Editing a minibinder against a staphylococcal DeoR-like sensor domain

The target was a Staphylococcus protein containing the C-terminal sensor domain of a DeoR-like transcriptional repressor. Its site combined a helix near the N-terminus with several strands and loops toward the C-terminus.

Target sequence: MIIGERNIDQLTKMISNSSVIAFDDHPLSIAIIDHLEQQNKKISVITFSTDIISHTVKYTNHNIIFSNARVERAKHSLVGFEVSDTFQHYLIDYYFCNVPYLYKDALYQSDSDIASLQQQLIKQSRETVLVNFPNLISLIDNYSYITKLNK

Starting binder, 72 residues: SEEEEEEEIRRELRKVYEEFADYLESDEFIDKLSANGISGEDALRVIARARLVMIRELQEVFVELVEEYRRR

This is the structural model for those sequences.
């Protein structure tokens, strides 16, 4: 599923209170989090983005499933095996995924560690929702596979 | 350069996608779906699937256009 900004109102109506939701860093992720708060819903947020964590703490009452992993400042991201290890035990209702590259029928990431984590979150999720239009690429050199676009 | 030509193709195809996505979310299209009994969650899923189909087709077109320019 791929969504745009005009889909947020309807999408958030489909999200149940107490859902477990994973978010990649993206303006639509912030908008979804805020709409759920405005609807008086409380969810559990899974994310490796320090920006999503900070926003959620400051402006919402949502629960945050936190990993005590190292922060990589340049990426605004939690990193290391602790992230994967913490998150692996959850069944995720929705994953709002930001994937930067598309080649043929598959999605790619430039960072292999992020790609591995995104693969894991996709497998744990009942539904994966793409929040971006990925950049079209002609070669896959130096990119890491994430998943296929499904039929 | 080849990179500049590739980026121009990418930009034009993104523009095509954005125009299509705007139509799918327009009042005209949503009203047409509703008139045929497709609303709420069902409408969102139809629109989201249409976006996915379009982006997949645009990737195929992108590769073909880039390969054509590289041969010339």
């Amino acid at each position: 599923m791929i969504i745009g900004e005009r889909n947020i109102d309807q999408l958030t109506k489909m999200i149940s209170n107490s859902s477990v939701i994973a978010f990649d860093d993206h303006p639509l992720s912030i908008a979804i989090i805020d709409h759920l708060e405005q609807q008086n819903k409380k969810i559990s947020v899974i994310t490796f983005s320090t920006d999503i964590i900070s926003h959620t703490v400051k402006y919402t009452n949502h629960n945050i499933i936190f990993s005590n992993a190292r922060v990589e400042r340049a990426k605004h991201s939690l990193v290391g095996f602790e992230v994967s290890d913490t998150f692996q035990h959850y069944l995720i209702d929705y994953y709002f995924c930001n994937v930067p590259y598309l080649y043929k029928d598959a999605l790619y990431q430039s960072d292999s560690d992020i790609a591995s984590l995104q693969q894991q979150l996709i497998k744990q999720s009942r539904e994966t929702v793409l929040v971006n239009f990925p950049n079209l690429i002609s070669l896959i050199d130096n990119y890491s596979y994430i998943t296929k676009l499904n039929k | 350069s080849e990179e500049e030509e590739e980026e121009e193709i990418r930009r034009e195809l993104r523009k095509v996608y954005e125009e299509f996505a705007d139509y799918l979310e327009s009042d005209e299209f949503i009203d047409k779906l509703s008139a045929n009994g497709i609303s709420g969650e069902d409408a969102l899923r139809v629109i989201a699937r249409a976006r996915l189909v379009m982006i997949r087709e645009l990737q195929e077109v992108f590769v073909e256009l880039v390969e054509e320019y590289r041969r010339r």

The structures were computed rather than measured, so every effect on binding is a prediction. Each design was made from the best one so far, the baseline, and compared with it. Edited positions belong to the binder, and the residues they touch belong to the target.

Arg56Leu replaced an arginine on the binder's third helix that only grazed Leu149 and Asn150. The design ranked better and became the baseline. The leucine packed against Asp105, Leu149 and Lys151, suggesting that a compact nonpolar side chain suited this patch better than a flexible, charged one.

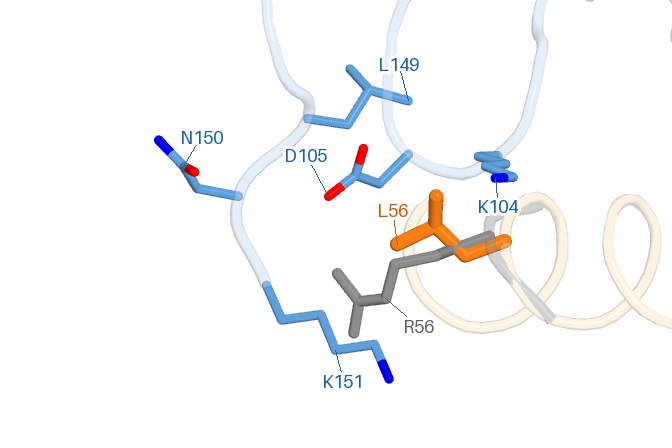
Arg56Leu, with the old side chain gray, the new one orange, and target residues including Asp105, Leu149 and Lys151 blue. Here and below, any dashes link polar atoms that lie close in one sampled model; some don't hold up in repeat predictions, and the text doesn't count them.

Phe62Tyr added a hydroxyl to a third-helix ring lying against Leu136, Ile137 and Ser138. It scored below the baseline. The ring kept those neighbors, but the binder shifted and its Glu6 and Arg10 lost hydrogen bonds to the same loop, which may have been the cost.

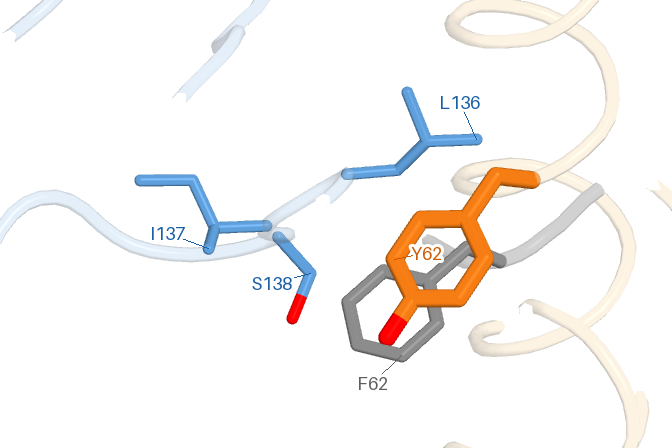
Phe62Tyr beside target Leu136, Ile137 and Ser138.

Leu44Tyr + Arg51Asn + Gln59Leu changed three third-helix positions. Leu44 had touched Asn7, Gln10, Leu11 and Met14, and Arg51 had touched Ile2 and Ile3. Gln59 had lain along Leu102, Tyr103 and Lys104 while hydrogen bonding to the Ile137 backbone. The calculation strongly disfavored the design and could not place it reliably. Leucine cannot make glutamine's side-chain hydrogen bond, but any of the edits could have been responsible.

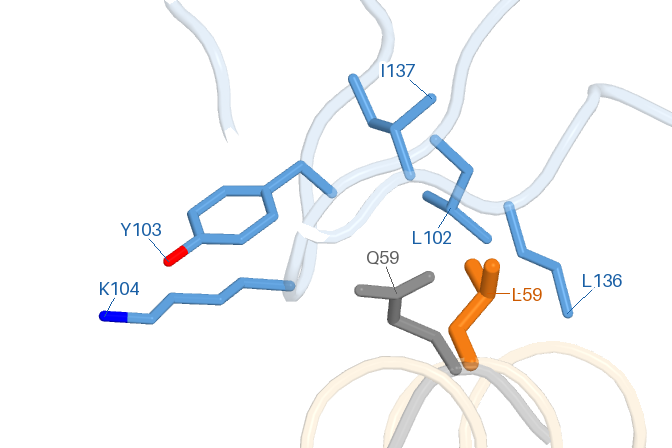
Gln59Leu near target Leu102, Lys104 and Ile137, with the variant laid onto the earlier pose.

Leu52Tyr enlarged a residue midway along the third helix that contacted Ile2, Leu149 and Lys151. It came out behind in the prediction. Tyrosine bonded to the Thr128 backbone and met Leu130 and Leu149, but the binder moved, its Glu41 leaving target Met14 and its Leu44 leaving Gln10. Accommodating the ring probably cost more than it gained.

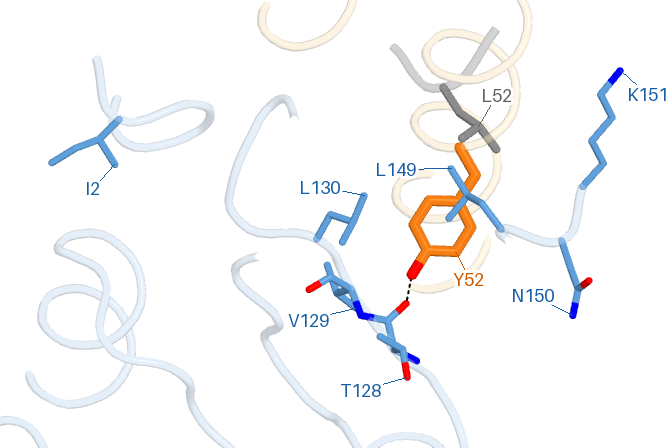
Leu52Tyr among target Thr128, Leu130 and Leu149.

Glu25Leu removed a first-helix charge that had rested against Arg6 and hydrogen bonded to Asn7. The modelled interface improved, and the edit was kept. Leucine settled against Asn7 and Leu11 in a shifted pose, where binder Asp22, Asp27 and Glu41 gained hydrogen bonds to Asn7, Gln10 and Ser16, respectively. Covering nonpolar Leu11 plausibly helped seat the binder along the target helix.

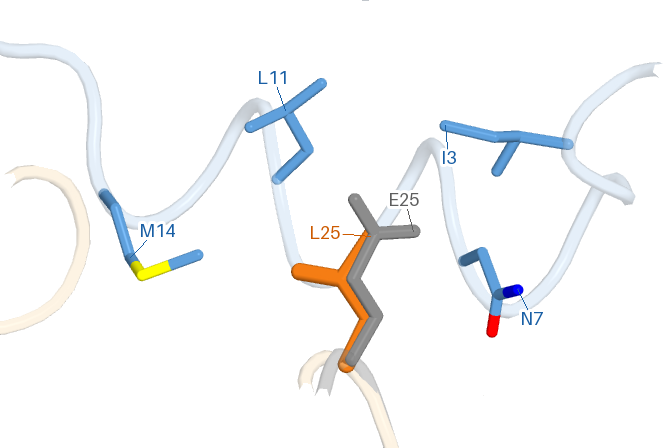
Glu25Leu near target Asn7 and Leu11, with the old binder laid onto the new pose.

In Asp27Gly + Glu41Lys + Ala48Gly, the second-helix aspartate had bonded to Gln10. On the third helix, Glu41 had bonded to Ser16 and Tyr94, and Ala48 had touched Glu127 and Val129. This design ranked far worse. Gly27 made a backbone hydrogen bond to Asn7, but Lys41 and Gly48 scarcely reached the target. Two glycines may also have loosened the helices, though no edit was isolated.

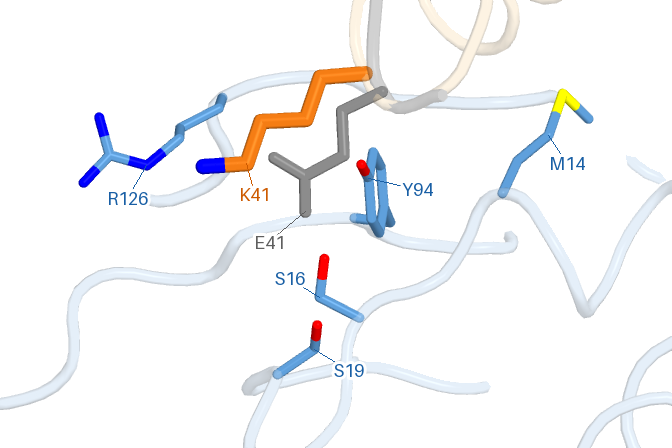
Glu41Lys near target Met14, Ser16 and Tyr94.

Leu13Trp + Asp27Tyr + Gln59Met altered a first-helix contact with Leu136 and the side chains bonding to Gln10 and the Ile137 backbone. It scored far below the baseline, with no dependable placement on the target. Added bulk or lost hydrogen bonding could have been to blame.

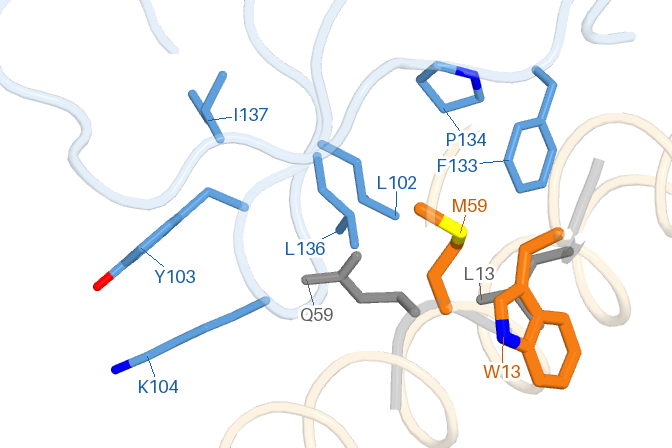
Gln59Met and Leu13Trp with target Leu102, Lys104, Leu136 and Ile137.

Ile55Tyr changed a third-helix residue nestled against Phe133 and Pro134. The modelled interface deteriorated sharply, and the binder's position became uncertain. The likeliest reading was that this spot had too little room for tyrosine.

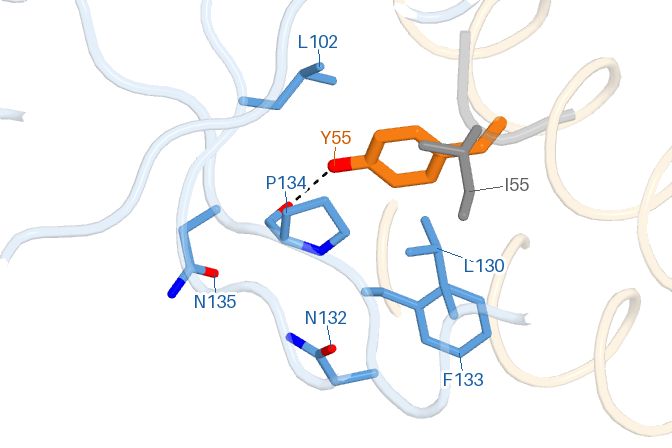
Ile55Tyr beside target Phe133 and Pro134.

Ala48Asn + Leu52Asn + Phe62Tyr made the third helix more polar where Ala48 met Glu127 and Val129, Leu52 met Leu130 and Leu149, and Phe62 met Leu136 through Ser138. The design came out ahead in the prediction, and all three edits were carried forward. Asn48 hydrogen bonded to Glu127 and the Thr128 backbone, Asn52 bonded to the Asn150 backbone, and Tyr62 kept the ring's contacts. The short amides probably helped by pairing with exposed backbone groups. Tyr62 alone had ranked worse on an earlier baseline, but its contribution here could not be separated.

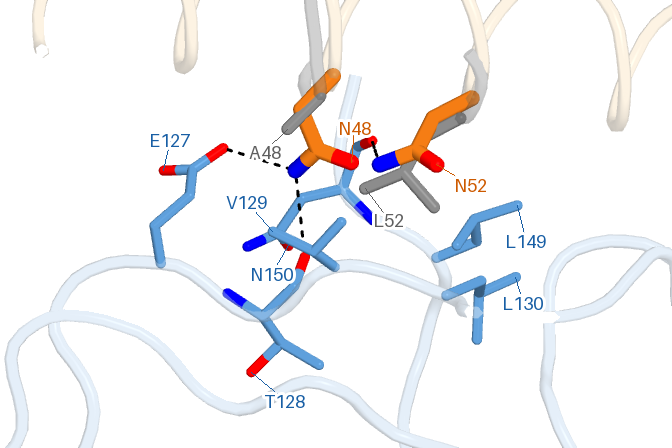
Ala48Asn and Leu52Asn with target Glu127, Thr128, Leu149 and Asn150.

Arg10Ser + Leu44Phe + Asn52Arg replaced a first-helix arginine bonded to the Leu136 backbone, a leucine against Leu11, Met14 and Tyr94, and the asparagine bonded to Asn150. It was heavily disfavored by the calculation. Phe44 additionally reached Phe96 and Val129, and Arg52 kept the backbone bond while forming a salt bridge with Glu127. However, binder Arg49 lost its own bridge to Glu127, and Ser10 hardly met Leu136. Those losses, or crowding, may have outweighed the gains.

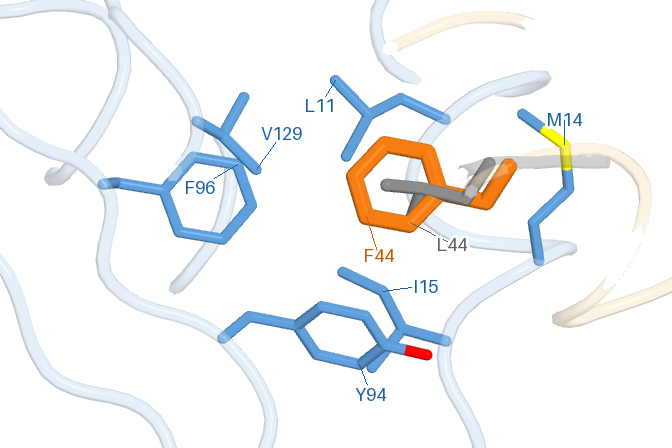
Leu44Phe among target Leu11, Met14, Tyr94, Phe96 and Val129.

Glu57Ile changed a third-helix residue with no lasting target contact. The design ranked about level and was not kept. Isoleucine did not engage the target either, which presumably explained the indifference.

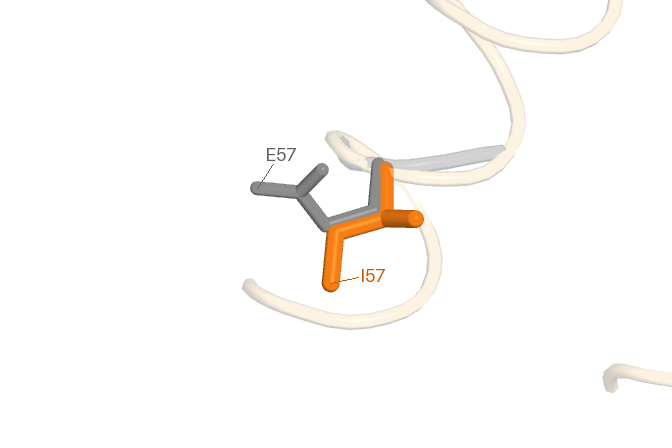
Glu57Ile, with no target residue near enough to draw.

Tyr17Val shortened a first-helix side chain that leaned on Phe133. It fell far behind in the prediction. Valine still touched Phe133, but binder Arg10 and Leu13 lost their contacts with Leu136. The large ring seemed to have held the first helix in position over this loop.

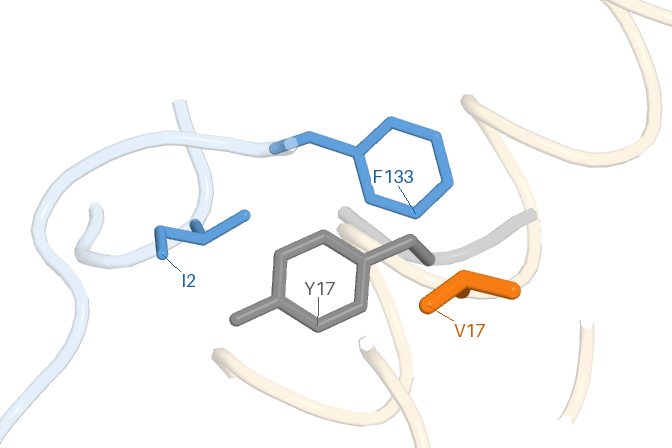
Tyr17Val near target Ile2 and Phe133.

Gln59His exchanged the glutamine that touched Leu102 and Lys104 and bonded to the Ile137 backbone. The modelled interface was about as good, so the baseline stood. Histidine preserved that bond, added one to the Lys104 backbone, and reached Tyr103 and Leu136. It apparently filled glutamine's role, with no evident benefit from the extra contacts.

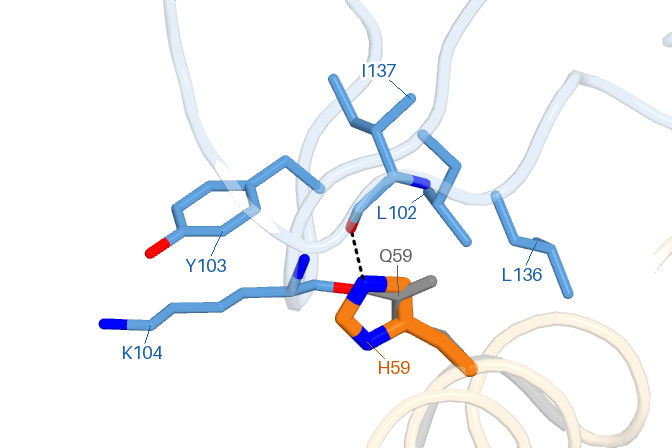
Gln59His among target Leu102, Tyr103, Lys104, Leu136 and Ile137.

Glu41Gln neutralized the side chain that bonded to Ser16 and lay against Tyr94. It scored level with the baseline and was set aside. Glutamine retained only the Tyr94 contact, implying that neither the charge nor the Ser16 bond mattered much.

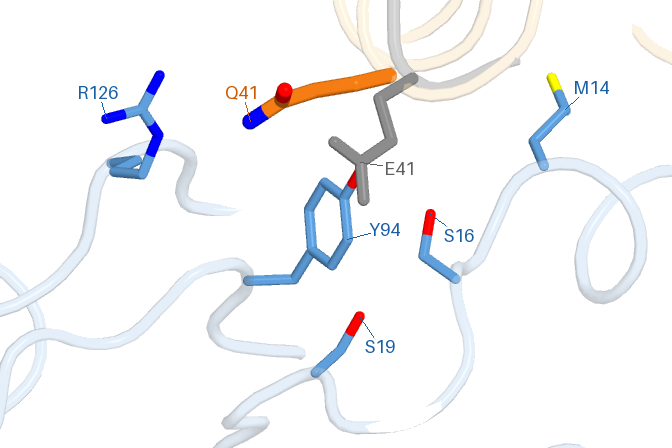
Glu41Gln near target Ser16 and Tyr94.

Asp27Glu + Glu41Gly + Gln59His changed the hydrogen-bond partners of Gln10, Ser16 and Ile137. The calculation showed no clear preference, and the baseline remained. Glu27 and Gly41 only brushed the target, while His59 repeated its earlier contacts. The lost bonds looked dispensable, although a new salt bridge from binder Asp22 to Arg6 may have compensated.

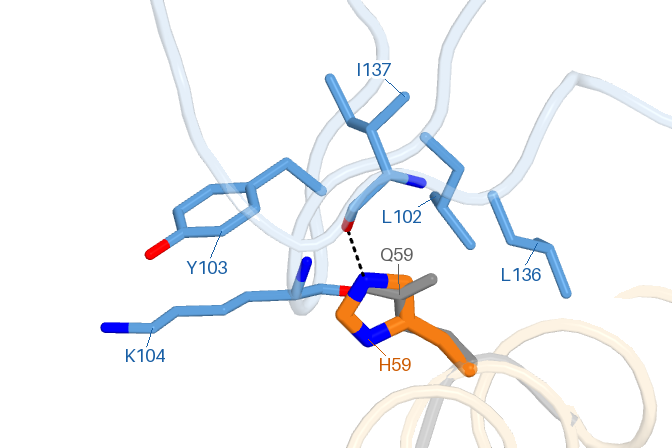
Gln59His in the combined design, near target Leu102, Lys104 and Ile137.

Asp27Glu alone lengthened the side chain bonded to Gln10. The ranking was essentially unchanged, and the edit was not adopted. Glutamate lost the bond and just skimmed Gln10, again suggesting a minor interaction.

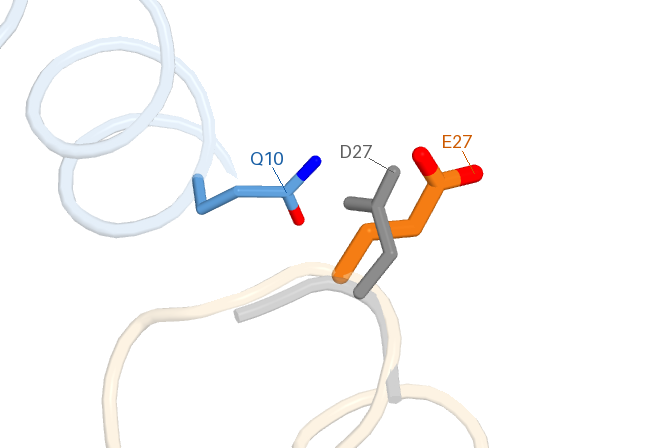
Asp27Glu beside target Gln10.

The best design overall carried Glu25Leu + Ala48Asn + Leu52Asn + Arg56Leu + Phe62Tyr. It ranked far better than the start, with a confidently predicted interface.

Final sequence: SEEEEEEEIRRELRKVYEEFADYLLSDEFIDKLSANGISGEDALRVINRARNVMILELQEVYVELVEEYRRR

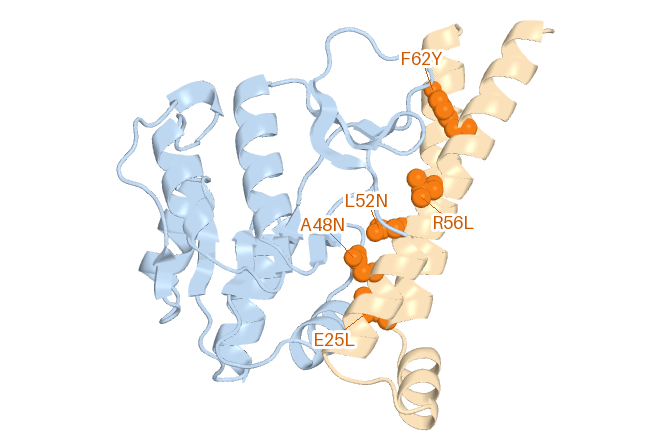
The final complex, with the target pale blue, the binder pale orange, and side chains differing from the start as orange spheres.

The predictions favored a binder with leucines at 25 and 56, covering target Leu11 and Leu149. They also favored asparagines at 48 and 52 facing target backbone, though these were tested only together and alongside Tyr62. Over the target loop from Phe133 to Ser138, the preferred binder kept aromatic Tyr17, aliphatic Ile55 and a hydrogen-bonding glutamine or histidine at 59. Binder Arg10, Leu13 and Leu44 appeared worth preserving, but were changed only in combinations, while positions 27, 41 and 57 tolerated the single edits tried.

The calculations argued against tyrosine at 52 or 55, valine at 17 and, less certainly, nonpolar residues at 59, aromatic rings at 44 and glycines at 27 and 48. Extra contacts alone did not ensure better predicted binding, particularly when established ones were lost.